# Reading the interface between a minibinder and a DUF3224 protein

The starting design was a 94-residue minibinder that sat against the strands of a bacterial DUF3224 domain-containing protein. All the structures and binding effects described here came from computational prediction, not from experiments at the bench.

Target sequence: MSDHASATYEIRSWDETPLHPVEGLPKIARVNATTRFSGEIEGEGTLEYLMTYRDDGVATFVGLERVVGRVGGKSGSFVLRHLGTFEDGVAKATLLVVQGSATGELRGLMGEGGFAASGSRVPLTLDYVIEG

Starting binder sequence: MRRRFRKLTREEAERKAEEIAELLKELRELGIDPGFGVTAEGEVDMSPQSDAEGVTDSDVRMWAESIVAFFDRMGFDPEKAIEKLRELIEEAKQ

Co-folded model of the target and the binder:
Amino acid sequence: MSDHASATYEIRSWDETPLHPVEGLPKIARVNATTRFSGEIEGEGTLEYLMTYRDDGVATFVGLERVVGRVGGKSGSFVLRHLGTFEDGVAKATLLVVQGSATGELRGLMGEGGFAASGSRVPLTLDYVIEG
Amino acid sequence: MRRRFRKLTREEAERKAEEIAELLKELRELGIDPGFGVTAEGEVDMSPQSDAEGVTDSDVRMWAESIVAFFDRMGFDPEKAIEKLRELIEEAKQ
């Protein structure tokens, strides 16, 4: 059986940098962001994405986010892997807790989740277990 | 909570993207492919992040559209991006 956490996920800062443009090839950018979780996940995140942009306006991204805070009342840190798209103002991502990344009371945390919404504050879910 | 900027219509978003694209083309002529930063408090920065070698008109248009879409998503006024791009252009001409 896994537990379920719901949170509001907010982008607090976003710094996007073009990478190594090549004539005739799609643009790539690096993102550094800070985030905040509130709800059943509480804490602060630091996020690194790599993004690609298609001619049709769809961006795709992959990244890692270190979260420091609490999940279900247990304190620690962990890393989420993001994989997703941004299309028509909607960011969609699947999330995975990076195996072995969790610390403190969260040691042994495993889980998967995601978000799919527009806006700076979006619902985020995580189905998780803590195997200690 | 900060006050959100109003949502743009599609036509307004397209017009802002065209204006931003024109500024990006000017920066490209100066050798600059800028990055951007924003905060939840509404602070905006445009900075010289990369050499413009290889930047196409398609790249410029997509970057401009991405900036407008992001600002609209976050509830920021895209005019702030335009202001910062103009500042960067003036700095680069010195």

The binder's first strand paired with a target strand, with backbone hydrogen bonds running from binder Phe36, Val38 and Ala40 to target Glu16, Trp14 and Arg12, respectively. Its second helix laid Met62, Trp63, Phe70, Arg73 and Met74 across the target's surface. Loops supplied further packing, along with salt bridges from binder Asp33 to target Lys27 and from binder Glu41 to target Arg12.

Each variant was made from the best design so far, called the template, and compared with it. The starting design was the first template.

1. The first variant put proline in place of Asp33, the binder loop residue that rested on target Pro18 and paired with target Lys27. Relative to the template, the mutation greatly weakened the predicted association. The binder could no longer be placed reliably on the target. Proline has no charge to offer a lysine and also restricts the backbone, and either could have contributed.

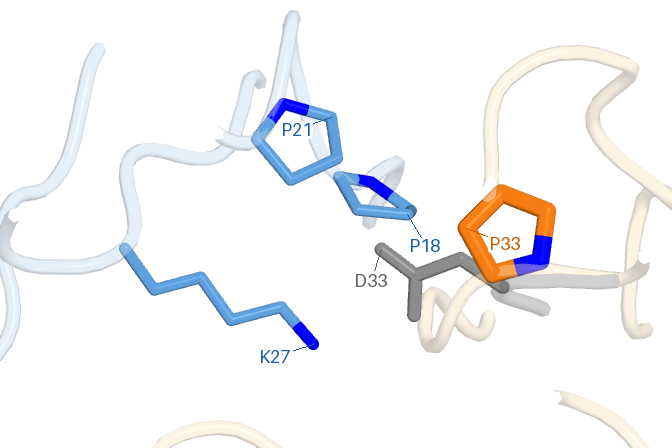
Proline in place of binder Asp33, overlaid on the template's pose, with the old side chain gray, the new one orange, and target Pro18, Pro21 and Lys27 blue. These views use one predicted model apiece and draw its polar contacts as dashes; the discussion ignores those that don't recur across predictions.

2. Next came methionine in place of Gln49 and asparagine in place of Asp51. In this binder loop, Gln49 lay against target Thr17, while Asp51 only grazed target Pro21. The variant's predicted binding fell far short of the template's, and no dependable bound arrangement emerged. The loop may have needed its polar groups or its negative charge, but the effects of the two mutations could not be separated.

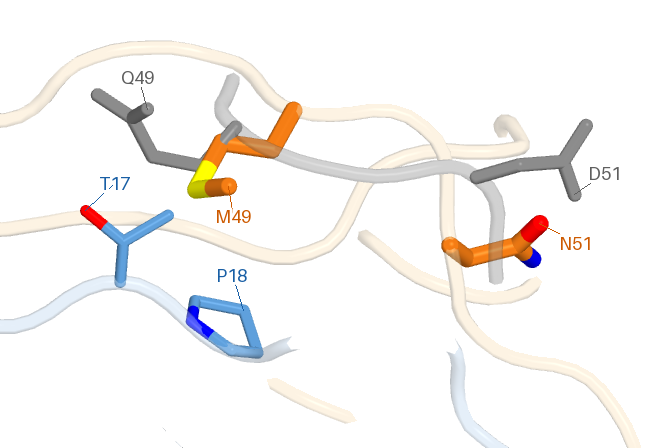
Methionine and asparagine in place of binder Gln49 and Asp51, overlaid on the template's pose near target Thr17 and Pro18.

3. This variant combined glutamine in place of Thr39 with lysine in place of Trp63. On the binder's strand, Thr39 brushed target Arg12 and Ser13; on its helix, Trp63 nestled among target Glu16, Pro18, Lys27, Ala29 and Tyr53. Given these mutations, the model expected sharply diminished binding. It found no convincing placement. Trading a broad aromatic ring for a flexible, charged chain seemed the likelier cause, although the strand mutation may have shared the blame.

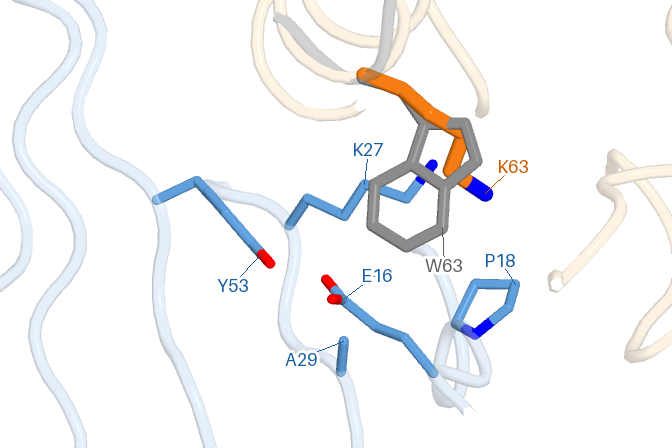
Lysine in place of binder Trp63, overlaid on the template's pose among target Glu16, Pro18, Lys27, Ala29 and Tyr53.

4. Alanine was tried in place of Asp59, a residue of the binder's second helix in light contact with target Leu25 and Lys27. Compared with the template, the mutation weakened the modelled association, and the binder's position became uncertain. So faint a contact did not readily explain this, though a negative charge near the target's lysine might have helped without a close pairing.

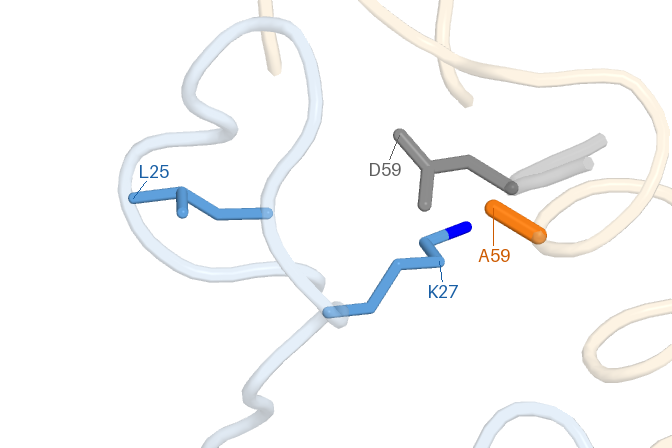
Alanine in place of binder Asp59, beside target Leu25 and Lys27.

5. Farther along that helix, arginine went in place of Glu65, which had no consistent contact with the target. In predicted binding, this variant outperformed the template. Arg65 made no lasting contact either, but binder Met62 now leaned on target Lys27. The benefit was presumably indirect, perhaps through a shift in the helix or in the binder's surface charge. The Arg65 design became the template.

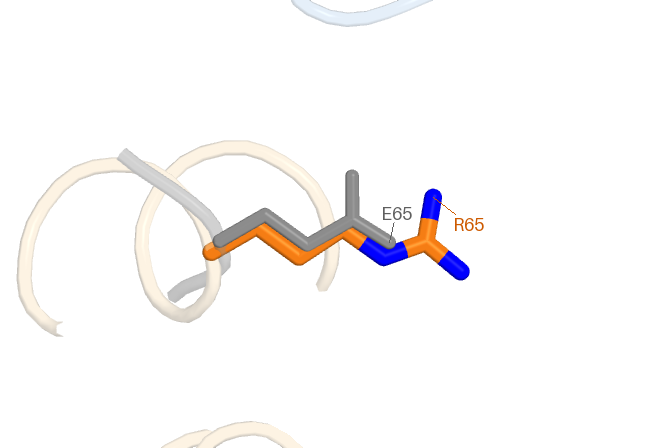
Arginine in place of binder Glu65, with no target residue near enough to be drawn.

6. Lysine in place of Glu41 was paired with alanine in place of Arg73. Binder Glu41 formed the salt bridge to target Arg12, while binder Arg73 lay against target Phe86 and Gly119 and hydrogen-bonded to that glycine's backbone. With both mutations, the model expected much poorer binding, and it could not settle on a complex. One mutation set a positive charge opposite an arginine and the other removed most of a contacting side chain, so either was a plausible cause.

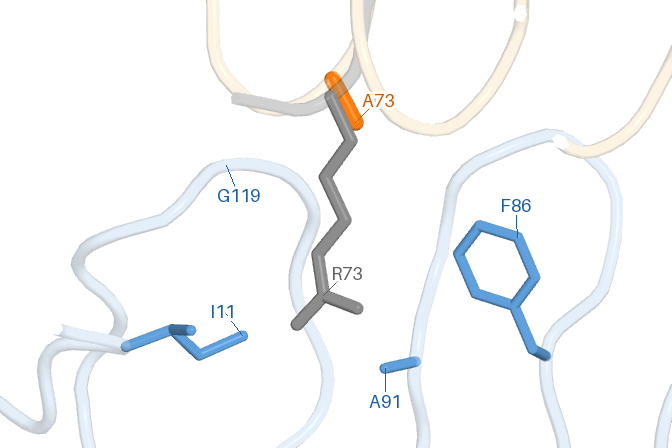
Alanine in place of binder Arg73, overlaid on the template's pose near target Ile11, Phe86, Ala91 and Gly119.

7. This variant carried tyrosine in place of Trp63, the binder residue surrounded by target Glu16, Pro18, Lys27, Ala29 and Tyr53. Relative to the template, the mutation weakened the computed association. Tyrosine kept only the contact with target Lys27, and binder Met62 lost its hold on that lysine. Being aromatic was apparently not enough, as the smaller ring covered less of the patch that tryptophan had spanned.

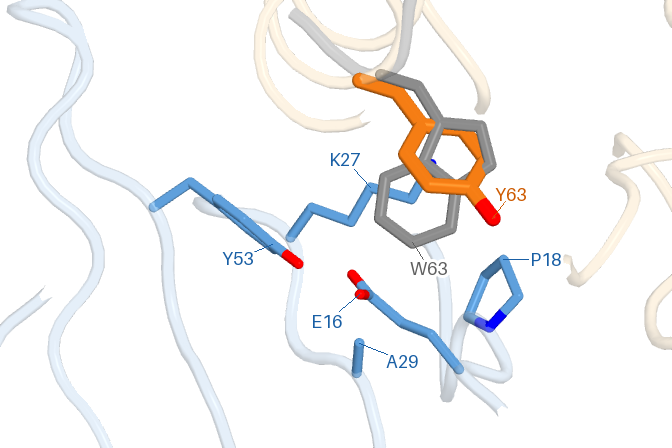
Tyrosine in place of binder Trp63, with target Glu16, Pro18, Lys27, Ala29 and Tyr53.

8. On the binder's strand, lysine went in place of Phe36, which packed against target Trp14 and Glu16 and shared a backbone hydrogen bond with the latter. The variant's modelled binding underperformed the template's by a wide margin. No trustworthy bound structure remained. Although lysine might seem a natural partner for a glutamate, it probably could not replace a flat ring lying against the target's tryptophan.

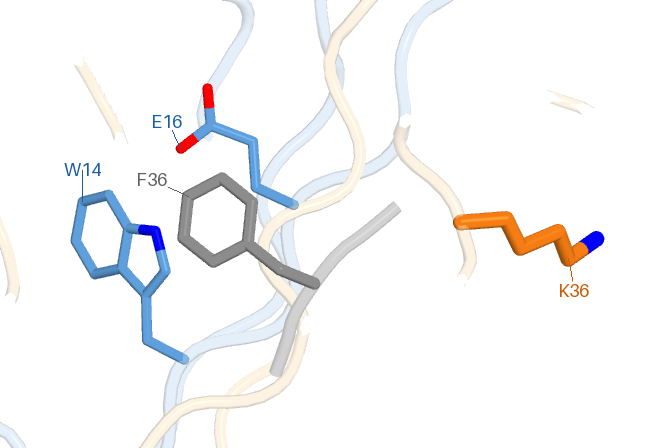
Lysine in place of binder Phe36, overlaid on the template's pose beside target Trp14 and Glu16.

9. Tyrosines were introduced in place of both Asp33 and Gly35. Binder Asp33 met target Pro18 and Lys27, and binder Gly35 skimmed target Glu16, Thr17 and Pro18. Given this pair, the model expected greatly diminished binding, with no clear position for the binder. The missing salt bridge could have been responsible, as could crowding from a large ring where glycine had no side chain.

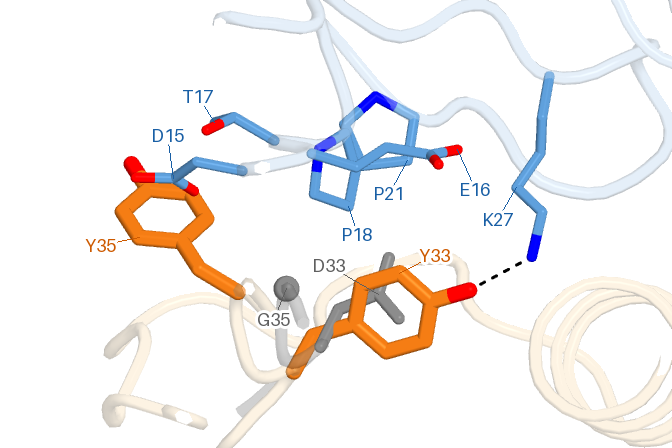
Tyrosines in place of binder Asp33 and Gly35, with target Asp15, Glu16, Thr17, Pro18, Pro21 and Lys27.

10. Leucine went in place of Glu53, a binder loop residue that just reached target Pro21. Against the template, the mutation weakened the predicted association. Leucine made the same marginal contact, while binder Met62 came away from target Lys27. The hydrophobic side chain apparently found nothing new to cover, but the local contacts gave no clear reason for the decline.

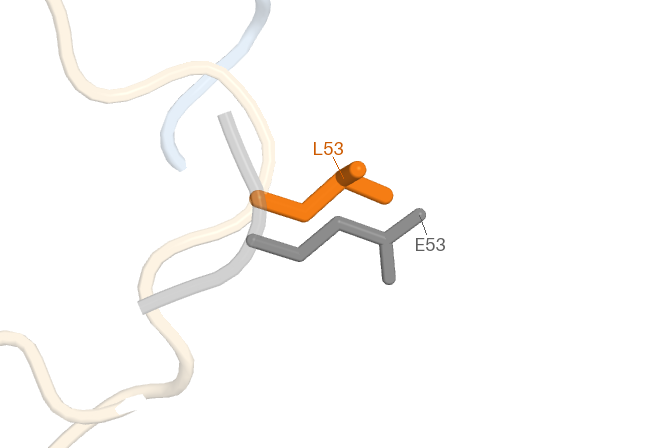
Leucine in place of binder Glu53, with no target residue close enough to appear.

11. The next mutation was tyrosine in place of Phe36, whose ring sat against target Trp14 and Glu16. This variant's predicted binding surpassed the template's. Tyrosine preserved the packing and the backbone pairing, and added a hydrogen bond to target Glu16. Its hydroxyl likely suited a site where an aromatic surface adjoined a carboxylate. Tyr36 was carried forward with Arg65.

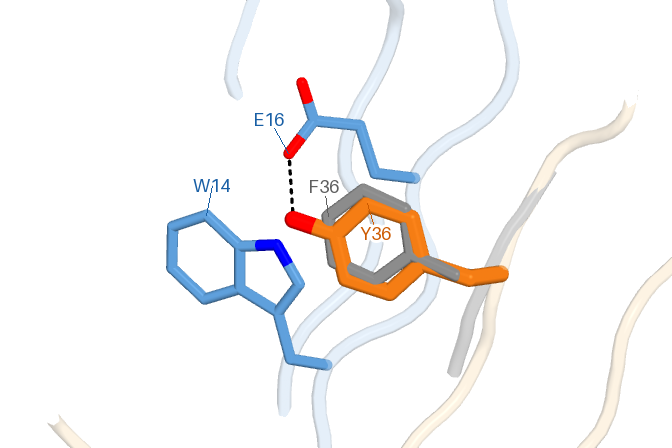
Tyrosine in place of binder Phe36, beside target Trp14 and Glu16.

12. On the binder's second helix, arginine went in place of Ser66, which scarcely reached target Tyr53. Given this mutation, the model expected improved binding. Arg66 lay against that tyrosine and formed a salt bridge with target Glu16. The longer side chain seemed to cross a gap that serine could not, bringing a complementary charge to the glutamate. Arg66 joined the template.

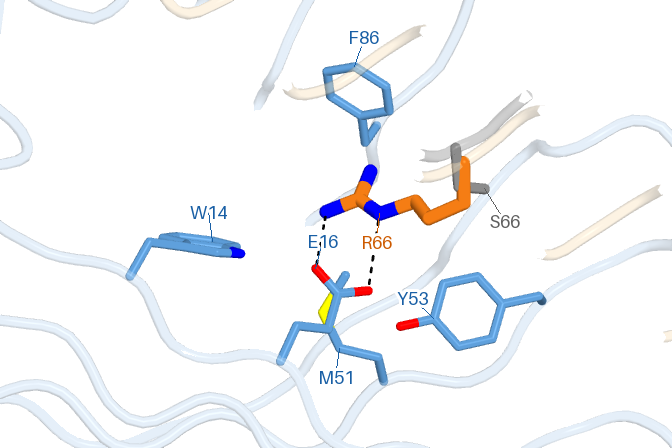
Arginine in place of binder Ser66, with target Trp14, Glu16, Met51, Tyr53 and Phe86.

13. Glutamine in place of Tyr36 came with alanine in place of Val55. Binder Tyr36 contacted target Trp14 and hydrogen-bonded to target Glu16, while binder Val55 rested on target Pro21. Relative to the template, the pair severely weakened the modelled association and left the binding arrangement unresolved. Glutamine can form hydrogen bonds but has no ring, which fitted the earlier lysine result, though trimming the valine may also have mattered.

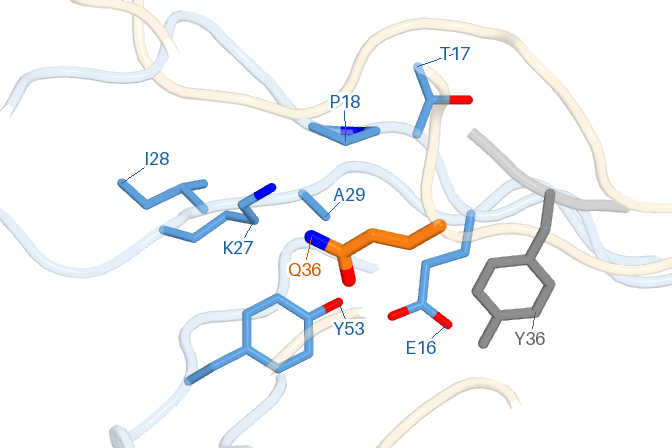
Glutamine in place of binder Tyr36, overlaid on the template's pose with target residues including Glu16, Pro18, Lys27 and Tyr53.

14. Methionine was tried in place of Arg66, the binder residue linking target Glu16 and Tyr53. The variant's computed binding lagged far behind the template's. Methionine touched target Tyr53 and Phe86, but the salt bridge was gone, and binder Tyr36 lost its packing against target Trp14. Hydrophobic contact here apparently could not make up for leaving the glutamate without a polar partner at this position.

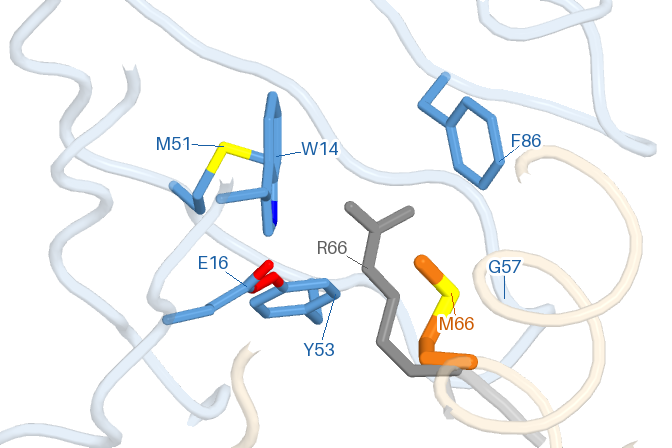
Methionine in place of binder Arg66, with target Trp14, Glu16, Met51, Tyr53, Gly57 and Phe86.

15. This variant had asparagine in place of Asp33, the binder's partner for target Pro18 and Lys27. With this mutation, the model expected much weaker binding. Asn33 only brushed target Pro18 and Pro21. Target Lys27 formed a salt bridge with binder Asp59 instead and lost contact with binder Trp63. Because asparagine is nearly the same shape as aspartate, the result pointed to the charge, which may have held the lysine where the tryptophan could meet it.

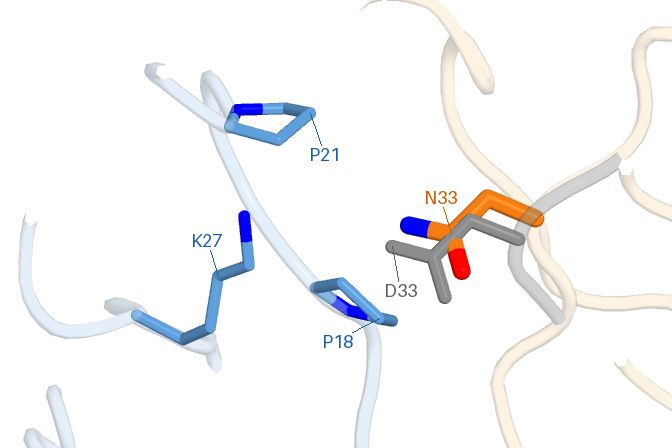
Asparagine in place of binder Asp33, near target Pro18, Pro21 and Lys27.

16. Tyrosine in place of Trp63 returned, now in a template containing Tyr36 and Arg66. Here the binder's tryptophan touched target Glu16, Pro18, Lys27 and Tyr53. Relative to this template, the mutation greatly weakened the predicted association, and no reliable placement was found. The gains nearby had apparently not made the larger ring dispensable.

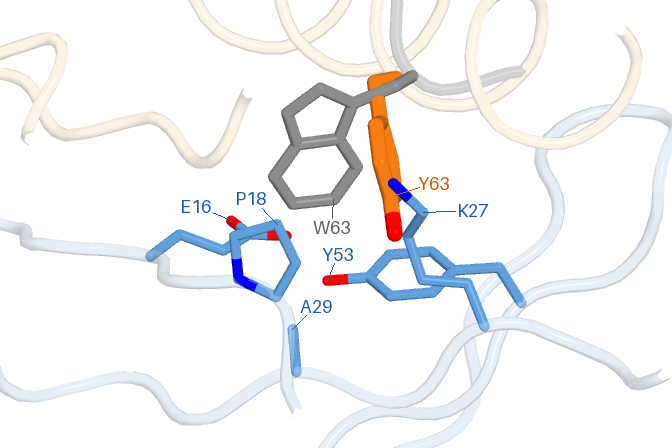
Tyrosine in place of binder Trp63, overlaid on the template's pose among target Glu16, Pro18, Lys27, Ala29 and Tyr53.

17. Tryptophan in place of Arg66 was combined with phenylalanine in place of Arg73. Binder Arg66 paired with target Glu16 and lay on target Tyr53; binder Arg73 touched target Phe86 and hydrogen-bonded to the backbone of target Gly119. The variant's predicted binding outperformed the template's. Trp66 hydrogen-bonded to target Glu16 and packed against it and target Met51, Tyr53, Ala59 and Phe86. Phe73 settled among target Phe86, Ala91, Ser118, Gly119 and Ser120, with a hydrogen bond between its backbone and that of Ser120. Binder Tyr36 also gained a hydrogen bond to target Trp14. Unlike methionine, tryptophan offers a hydrogen-bond donor as well as bulk, which may explain the contrast, but neither mutation was tested alone. Both entered the template.

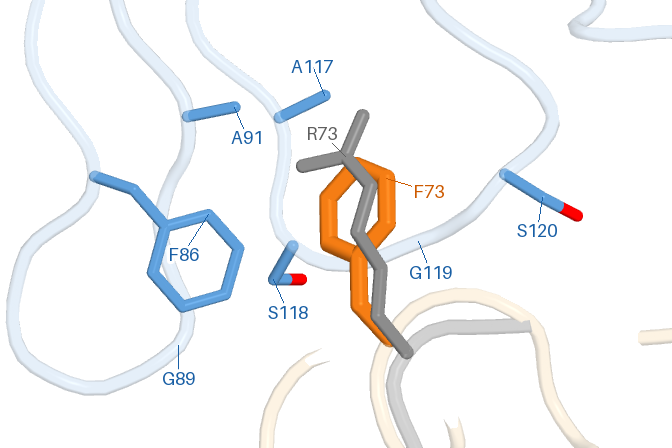
Phenylalanine in place of binder Arg73, with target Phe86, Gly89, Ala91 and Ala117 through Ser120.

18. Phenylalanine went in place of Asp33, which still lay on target Pro18 and paired with target Lys27. Given this mutation, the model expected greatly diminished binding. The ring kept the proline contact, while the lysine turned to binder Asp59. Along the strand, binder Val38 gained contact with target Ser13, but binder Tyr36 lost its packing and hydrogen bond with target Trp14, and binder Ala40 lost its backbone bond to target Arg12. Removing the charge, perhaps compounded by the added bulk, seemed to disturb the interface well beyond the loop.

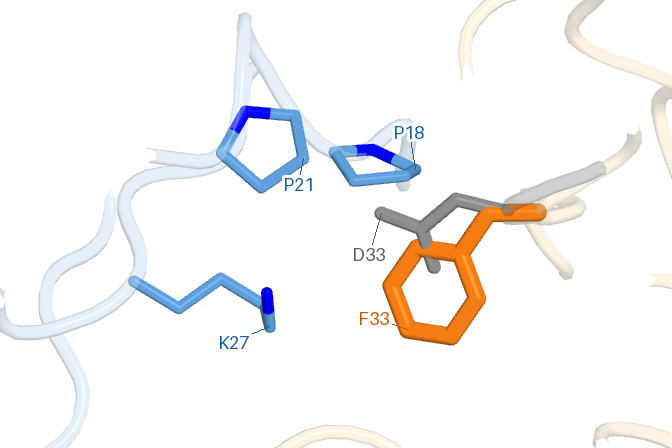
Phenylalanine in place of binder Asp33, near target Pro18, Pro21 and Lys27.

The best design overall was variant 17, which was predicted to bind far better than the starting design and had a confidently modelled interface. It carried tyrosine in place of Phe36, arginine in place of Glu65, tryptophan in place of Ser66 and phenylalanine in place of Arg73.

Final binder sequence: MRRRFRKLTREEAERKAEEIAELLKELRELGIDPGYGVTAEGEVDMSPQSDAEGVTDSDVRMWARWIVAFFDFMGFDPEKAIEKLRELIEEAKQ

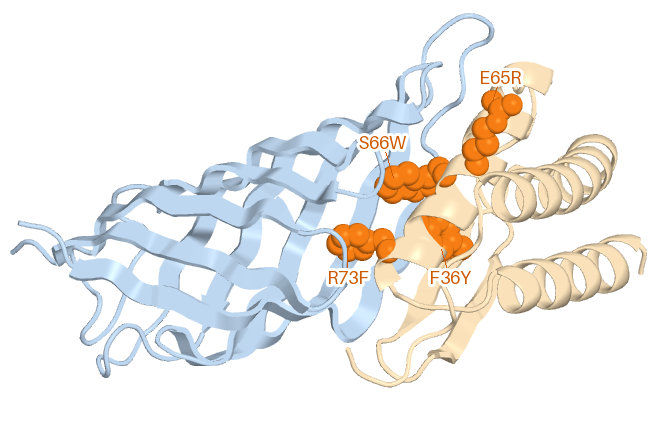
The whole final complex, with the target pale blue, the binder pale orange, and the side chains that differ from the start as orange spheres.

Taken together, the predictions favored a binder that paired its strand with target Arg12 through Glu16 and covered the neighboring surface with aromatic side chains. Binder position 36 did best with a ring that could also hydrogen-bond to target Glu16, and position 63 preferred the full breadth of tryptophan. Position 66 favored a large side chain with a donor for that same glutamate, either arginine or tryptophan. The best combination set Trp66 alongside Phe73, which reached target Phe86 and the target loop around Gly119.

Charge mattered to the predictions too. They favored aspartate at binder position 33, opposite target Lys27, and, for less obvious reasons, arginine at 65 and the original acids at 53 and 59. The changes to avoid were neutralizing binder Asp33, removing the ring at 36, shrinking the ring at 63 and putting a purely hydrophobic side chain at 66. Binder Gly35, Thr39, Glu41, Gln49, Asp51 and Val55 were altered only in pairs that lowered predicted binding, so keeping them is the cautious choice, though their individual roles remained untested.